The target was a putative restriction endonuclease from Thermoflexibacter ruber, possibly a single domain of it.

Target sequence: MHYRDEFSVLPQLSLELSGEKIIPDISIFPLMEYNWLFDEVRLTQPPLIVIEILSPKQSIDDLTDKISIYLNSGVKSYWVVIPTFKTIHIIYGNKQTATFLSGKIKDPATGVEIDMDEIFR

Starting minibinder sequence: MTVEELDRLFDRLLDLMERNGIRIDSEEELRFIFDFGRILAELNGISDEEFFEVFRRFFRRLERRFGLPFFRFFRR

Predicted complex (target, then binder):
């Protein structure tokens, strides 16, 4: 993961946010010790960033609900990544959006930066 | 994001699909694009009517570029 120097990046982490059990593809937290993963506090603490990877063959009926759950629970940014189309859509704050098709992404809510060329090689 | 920006996003999607050899071969994929685009439009205060016109334009361009058969889906 590109962010191991500054953040803890946890794939397939089981969360409970606003009473909802949810498992994002990727959860990004402030840098923490590995054994913190088994702490009950971790399960209820919102990540800074949640990233979900979508395929065009998936149903997205639950996407609107997920947006509300993540943002109302304190997640700063929800990244929706569609590799087939090489797009990244960041939903943040009061359901504001930023869409990236190329180049370097800067997450408006957290300042996290990533090069899309490194993601979609 | 304005409705004009959404229209340009669809144009850029077509360009990306062409460059990467991506083809929409199923109703599932077209439905995904419609559903995701509609959610994006809603988040940005773009009306369903405005979105539908943008999507119809996208669909006609998709047919021209990729030779897709007529889909009843575009009449939504």
């Amino acid at each position: 993961m590109h962010y191991r120097d500054e953040f803890s990046v946890l794939p397939q982490l089981s969360l409970e946010l606003s009473g909802e059990k949810i498992i994002p593809d990727i959860s990004i937290f402030p840098l923490m010790e590995y054994n913190w993963l088994f702490d009950e506090v971790r399960l209820t603490q919102p990540p800074l960033i949640v990233i979900e990877i979508l395929s065009p063959k998936q149903s997205i009926d639950d996407l609107t609900d997920k947006i509300s759950i993540y943002l109302n629970s304190g997640v700063k940014s929800y990244w929706v990544v569609i590799p087939t189309f090489k797009t990244i859509h960041i939903i943040y704050g009061n359901k504001q959006t930023a869409t990236f098709l190329s180049g370097k992404i800067k997450d408006p809510a957290t300042g996290v930066e990533i090069d899309m060329d490194e993601i979609f090689r | 994001m304005t409705v004009e920006e959404l229209d340009r996003l669809f144009d850029r999607l077509l360009d990306l699909m062409e460059r990467n050899g991506i083809r929409i071969d199923s109703e599932e994929e077209l439905r995904f694009i419609f559903d995701f685009g509609r959610i994006l439009a809603e988040l940005n205060g773009i009306s369903d009517e405005e979105f539908f016109e943008v999507f119809r334009r996208f669909f006609r361009r998709l047919e021209r570029r990729f030779g897709l058969p007529f889909f009843r889906f575009f009449r939504r």

All structures and binding outcomes described here were computed, and none was measured.

## Variant 1

Substituting binder phenylalanine 36 to valine and leucine 40 to arginine caused a large predicted loss against the starting design. Phe36 had lain among target Ile60, Leu63, Val80, Ile82 and His89, and Leu40 against target Thr97. No reliable complex emerged, perhaps because valine underfilled this largely nonpolar site or arginine brought charge beside it.

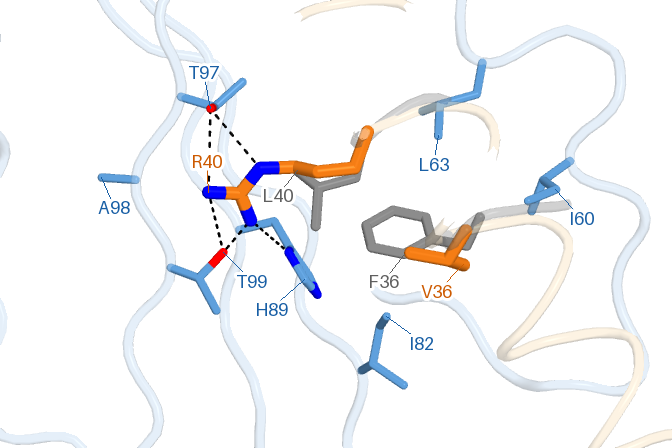
Phenylalanine 36 to valine and leucine 40 to arginine near target Ile60, Ile82 and Thr97, with old side chains gray, new ones orange and target residues blue. Here and below, any dashes link polar atoms that lie close in one sampled model; the text follows the consensus of the predictions, so the two can differ.

## Variant 2

With binder leucine 9 to serine, phenylalanine 32 to isoleucine and isoleucine 39 to arginine, the predicted effect was strongly negative. Leu9 had contacted target Thr99 and Leu101; Phe32, target Leu54, Ser55, Pro56, Ile60, Ile82 and Phe85; and Ile39, target Leu63. Each substitution reduced or reshaped nonpolar surface, and the binding mode became uncertain.

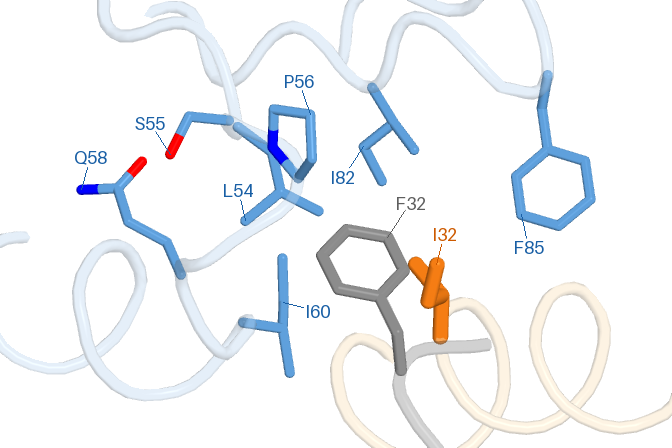
Phenylalanine 32 to isoleucine near target Leu54, Pro56 and Ile82.

## Variant 3

Binder methionine 17 to valine with phenylalanine 32 to aspartate was predicted to bind far worse. Both original residues had touched target Phe85. The variant could not be placed reliably, plausibly because burying a carboxylate in the ring's nonpolar site is costly.

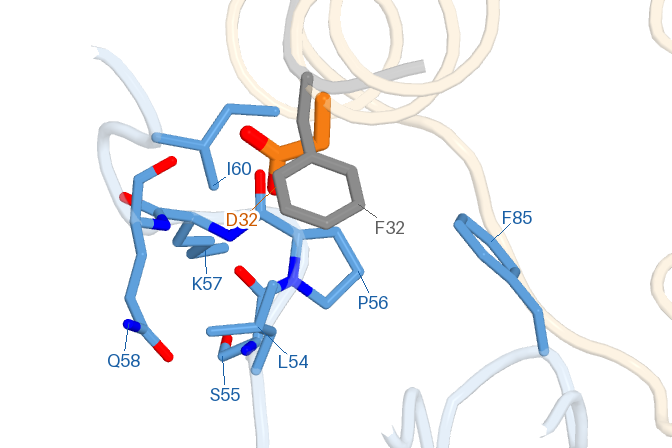
Phenylalanine 32 to aspartate, laid onto the earlier pose, near target Leu54, Pro56 and Phe85.

## Variant 4

Binder leucine 9 to valine, isoleucine 33 to leucine and isoleucine 39 to valine gave a predicted gain, and all were carried forward in the running best. Leu33 still met target Phe85 and Val39 target Leu63, while Val9 only grazed target Thr99 and Leu101. Binder Ile24 reached target Phe85, and binder Asp35 no longer lay close to target Asp61. Reduced charge repulsion may have helped, although binder Asn20 and Leu40 lost packing contacts.

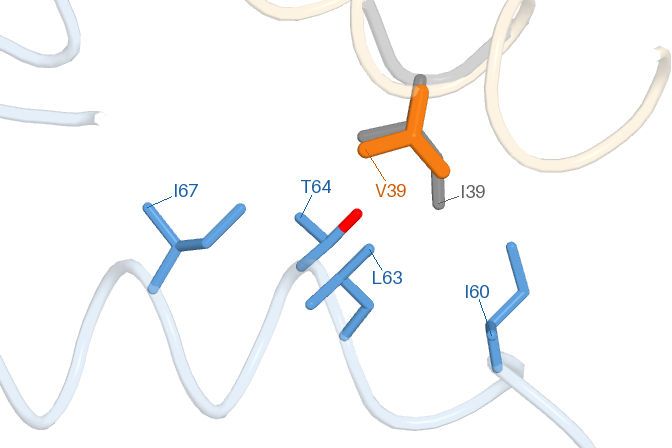
Isoleucine 39 to valine near target Ile60 and Leu63.

## Variant 5

A large predicted loss followed binder leucine 16 to isoleucine and leucine 43 to methionine. Position 16 stayed against target Leu101, and Met43 retained target Ile67, Ile91 and Lys95 but lost Thr97. These modest differences did not explain the size of the loss.

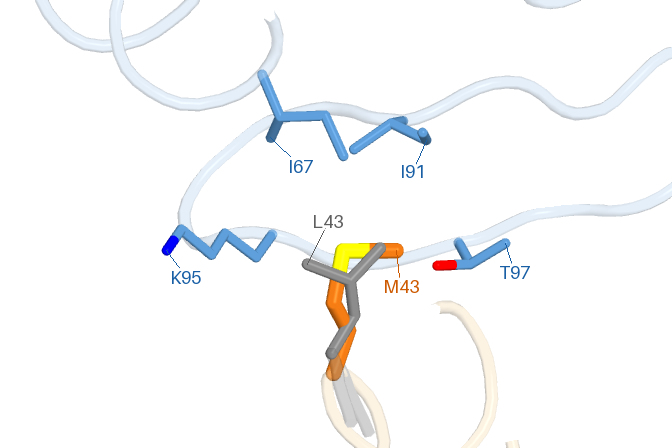
Leucine 43 to methionine near target Ile67, Ile91 and Thr97.

## Variant 6

Combining binder phenylalanine 32 to isoleucine with leucine 43 to tryptophan had a strongly negative predicted effect. The complex could not be modelled with confidence. Isoleucine may have covered too little around target Leu54 and Ile82, or tryptophan may have crowded Leu43's site beside target Ile67 and Ile91.

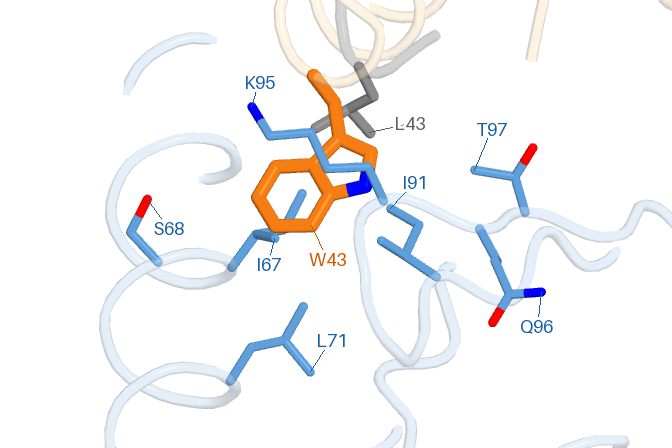
Leucine 43 to tryptophan near target Ile67, Ile91 and Lys95.

## Variant 7

The variant with binder isoleucine 24 to glutamate, glutamate 28 to aspartate and phenylalanine 32 to leucine was predicted to bind worse. Position 24, in a loop, left target Phe85, and the shorter Asp28 lost target Lys57 and scarcely reached Pro56. Leu32 kept target Leu54 and Pro56 but not Ser55, Ile60 or Ile82, suggesting an incompletely filled site.

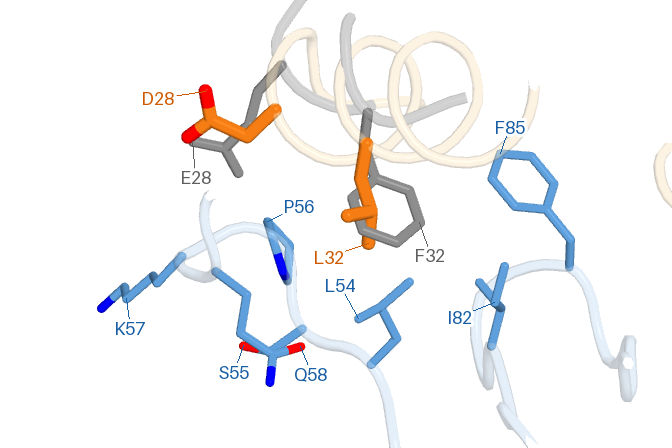
Phenylalanine 32 to leucine and glutamate 28 to aspartate near target Leu54, Pro56 and Lys57.

## Variant 8

Binder aspartate 35 to isoleucine and leucine 40 to tyrosine produced a large predicted loss. Asp35 had rested against target Ile60, and Leu40 had brushed target His89, Thr97 and Thr99. The bulkier replacements may not have fitted, but no dependable binding mode was available to show this.

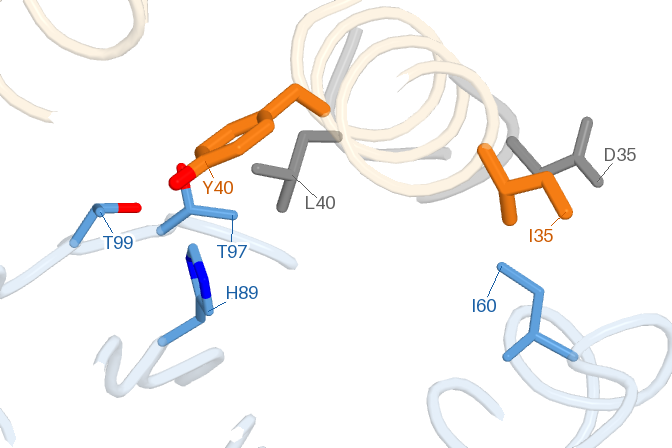
Leucine 40 to tyrosine and aspartate 35 to isoleucine, laid onto the earlier pose, near target Ile60, His89 and Thr97.

## Variant 9

For binder phenylalanine 32 to leucine, valine 39 to serine and leucine 43 to threonine, predicted binding was far worse. The placement was again uncertain. Smaller or more polar residues along the second helix probably left target Ile82, Leu63 and Ile91 poorly covered.

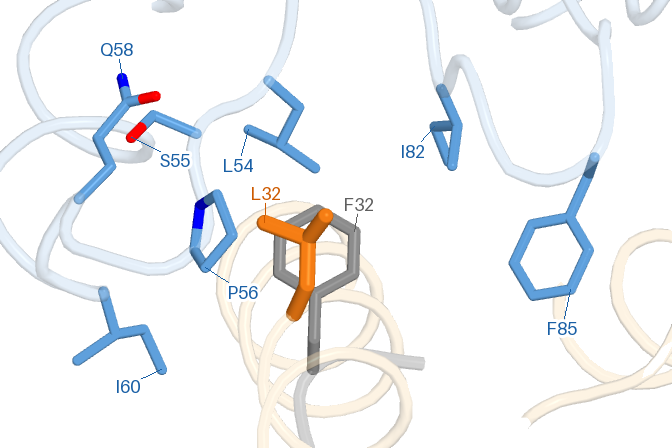
Phenylalanine 32 to leucine near target Leu54, Ile60 and Ile82.

## Variant 10

Binder arginine 12 to alanine and leucine 16 to histidine brought a large predicted gain, and both joined the running best. Ala12 largely withdrew from target Leu101. His16 kept leucine's contact with that residue and added hydrogen bonds to the backbone of target Phe85, Lys86 and Leu101. Binder Glu42 gained a hydrogen bond to target Thr64, while binder Met1 and Val9 met target Thr97 and Thr99, respectively. A polar ring able to satisfy backbone groups offered a plausible explanation, although neither substitution was tested alone.

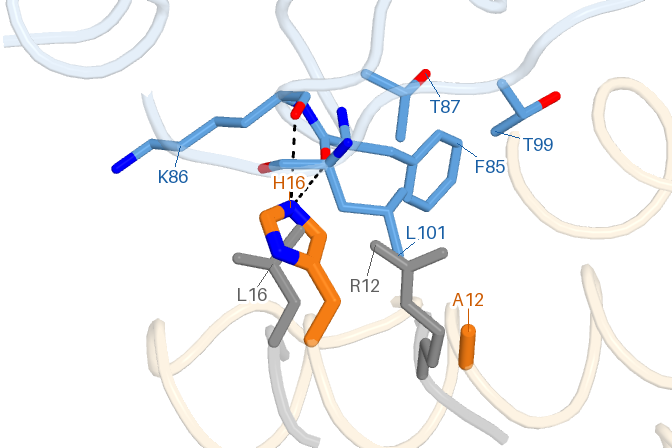
Leucine 16 to histidine and arginine 12 to alanine near target Phe85, Lys86 and Leu101.

## Variant 11

The predicted effect of binder isoleucine 22 to valine with valine 39 to isoleucine was negative. Val22 still touched target Phe85 and Lys86, and Ile39 reached target Ile60 as well as Leu63. However, binder Glu42 lost its bond to target Thr64 and binder Leu43 left target Ile67, suggesting a shift in the second helix.

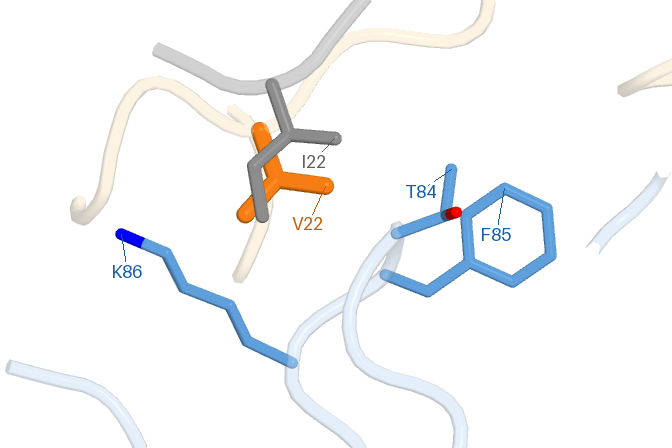
Isoleucine 22 to valine near target Phe85 and Lys86.

## Variant 12

Binder phenylalanine 32 to histidine, valine 39 to serine and asparagine 44 to glutamine were together predicted to bind far worse. His32 lost target Ile60 and Ile82, and Ser39 only skimmed target Leu63. Gln44 kept the hydrogen bond to target Thr97 and added one to the Lys95 backbone, apparently without offsetting the lost nonpolar contact.

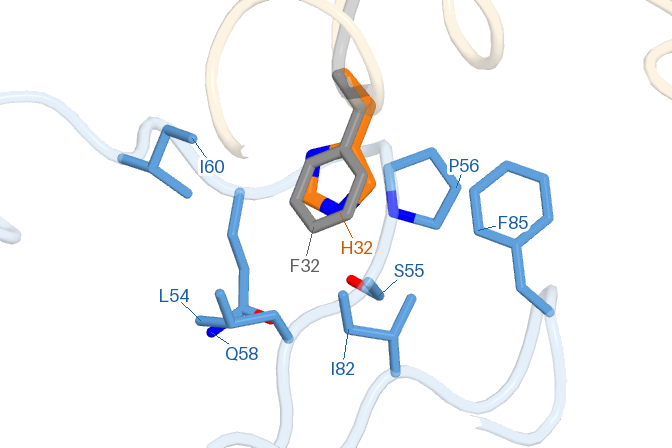
Phenylalanine 32 to histidine near target Leu54, Ile60 and Ile82.

## Variant 13

A large predicted loss accompanied binder isoleucine 24 to valine, phenylalanine 32 to tyrosine and glutamate 42 to alanine. Val24 and Tyr32 kept their predecessors' partners, whereas Ala42 gave up target Thr64. The tyrosine hydroxyl may have been poorly tolerated in a nonpolar site, but the contacts did not settle the cause.

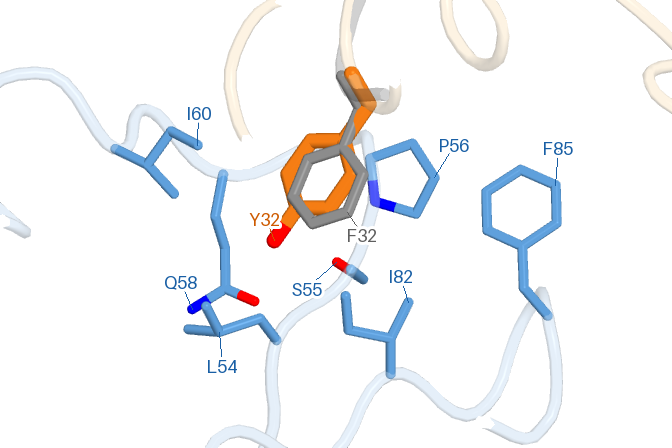
Phenylalanine 32 to tyrosine near target Leu54, Pro56 and Ile82.

## Variant 14

Binder valine 39 to isoleucine with phenylalanine 74 to histidine left predicted binding essentially unchanged, and neither was retained. Position 74, in the fourth helix, made no lasting target contact in either form. Ile39 again added target Ile60 as the bond from binder Glu42 to target Thr64 disappeared, which pointed to Val22 as the likelier liability in variant 11.

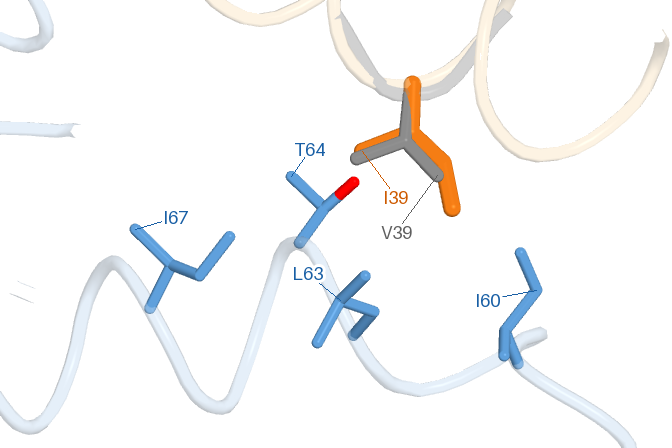
Valine 39 to isoleucine near target Ile60, Leu63 and Thr64.

## Variant 15

With binder histidine 16 to phenylalanine and valine 39 to tryptophan, the predicted effect was strongly negative. Phe16 touched target Lys86 but could not make histidine's hydrogen bonds. Trp39 spread over target Ile60, Leu63, Ile67 and Ile91 and bonded to Thr64. Broader contact thus brought no net predicted benefit, perhaps because the bonds at 16 mattered more or tryptophan strained the fit.

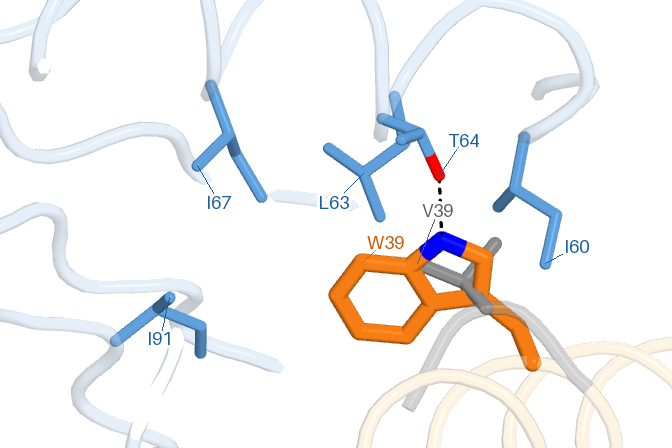
Valine 39 to tryptophan near target Leu63, Thr64 and Ile91.

## Variant 16

Predicted binding was far worse after binder glutamate 28 to asparagine, phenylalanine 32 to histidine and glutamate 42 to aspartate. The shorter Asn28 and Asp42 hardly reached target Pro56 and Thr64, respectively. His32 again missed target Ile60 and Ile82, and binder Phe36 also lost Ile60, suggesting a loosened nonpolar core.

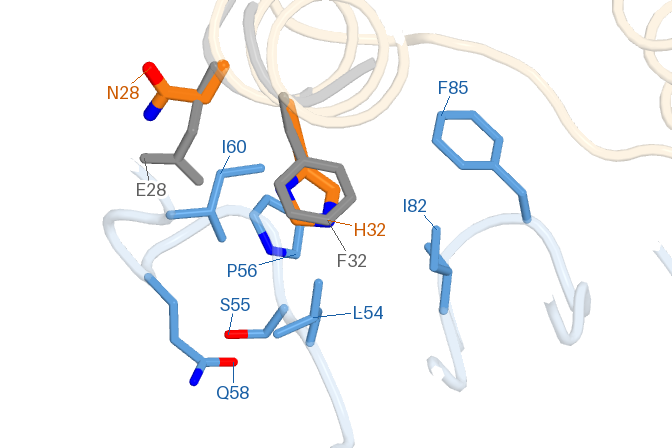
Phenylalanine 32 to histidine and glutamate 28 to asparagine near target Pro56, Ile60 and Ile82.

## Variant 17

Binder glutamate 28 to leucine, glutamate 42 to proline and asparagine 44 to glutamate had a neutral predicted effect and were not kept. Leu28 preserved contact with target Pro56 and Lys57, and Glu44 still hydrogen-bonded to target Thr97. Pro42 lost target Thr64, so that bond appeared dispensable, at least in this combination.

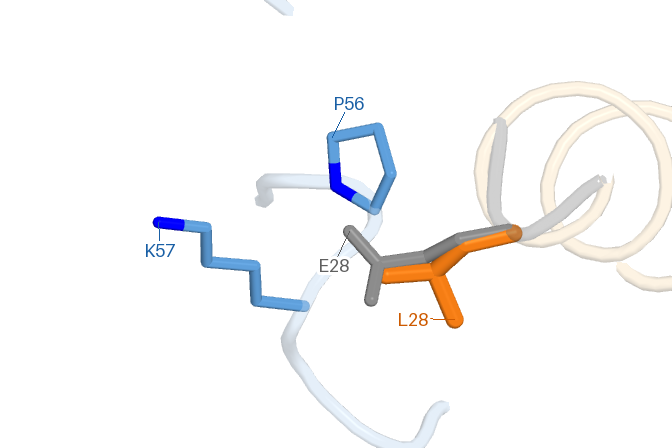
Glutamate 28 to leucine near target Pro56 and Lys57.

## Variant 18

Binder glutamate 29 to phenylalanine and leucine 43 to glutamate incurred a large predicted loss. Phe29 added target Thr84 and Phe85 to the existing Pro56 contact. Glu43 lost target Thr64 and Lys95 and placed a charge against Ile67 and Ile91, probably an unfavorable setting for it.

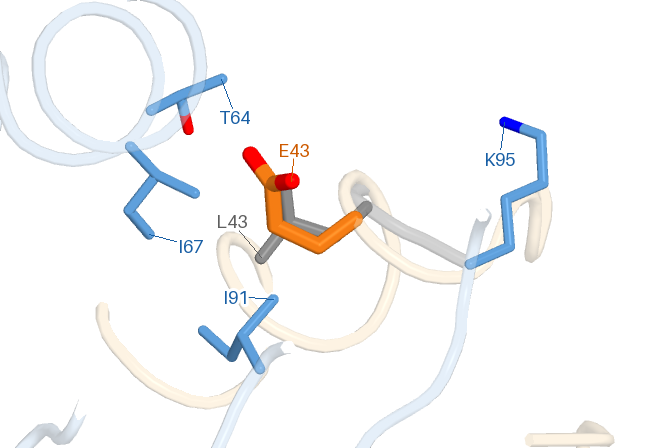
Leucine 43 to glutamate near target Ile67, Ile91 and Lys95.

## Variant 19

Little predicted change resulted from binder glutamate 28 to isoleucine and valine 39 to isoleucine, and the running best stood. Ile28 kept target Pro56 but not Lys57. Ile39 once more gained target Ile60 while binder Glu42 left target Thr64, apparently an even exchange.

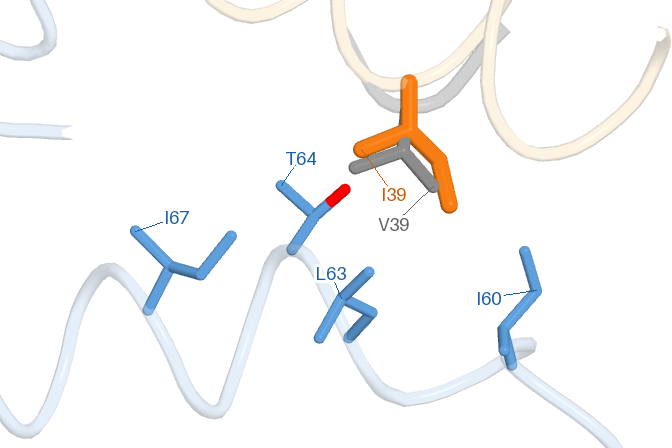
Valine 39 to isoleucine near target Ile60, Leu63 and Thr64.

## Final design

Variant 10 was the best overall. It carried Val9, Ala12, His16, Leu33 and Val39, had a confidently modelled interface and was predicted to bind far better than the starting design.

Final sequence: MTVEELDRVFDALLDHMERNGIRIDSEEELRFLFDFGRVLAELNGISDEEFFEVFRRFFRRLERRFGLPFFRFFRR

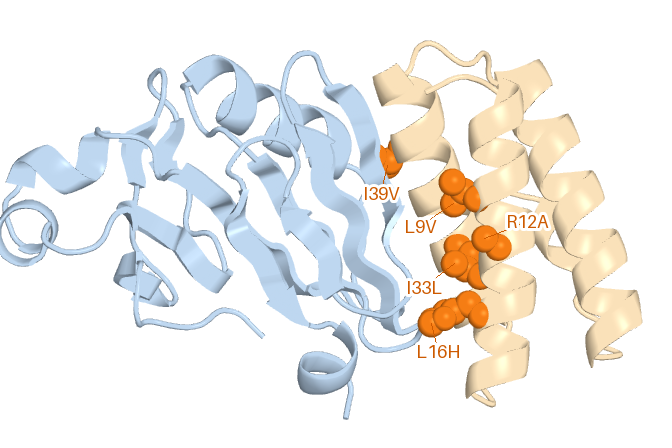
The final complex, with the target pale blue, the binder pale orange and side chains differing from the start as orange spheres.

The predictions favored a nonpolar face on the binder's second helix: Phe32 against target Leu54, Pro56, Ile60 and Ile82; Phe36 against target Ile60, Leu63, Val80, Ile82 and His89; valine or isoleucine at 39 against target Leu63; and Leu43 against target Ile67 and Ile91. They also favored binder Ile22, Ile24 and Leu33 around target Phe85, and a hydrogen-bonding histidine at 16 facing the nearby target backbone. Peripheral binder positions 28, 42 and 44 appeared more tolerant.

Although substitutions were always tested in combination, the predictions argued against replacing Phe32, Phe36 or Leu43, placing polar residues or tryptophan at 39, enlarging Leu40, and giving up the hydrogen bonds of His16.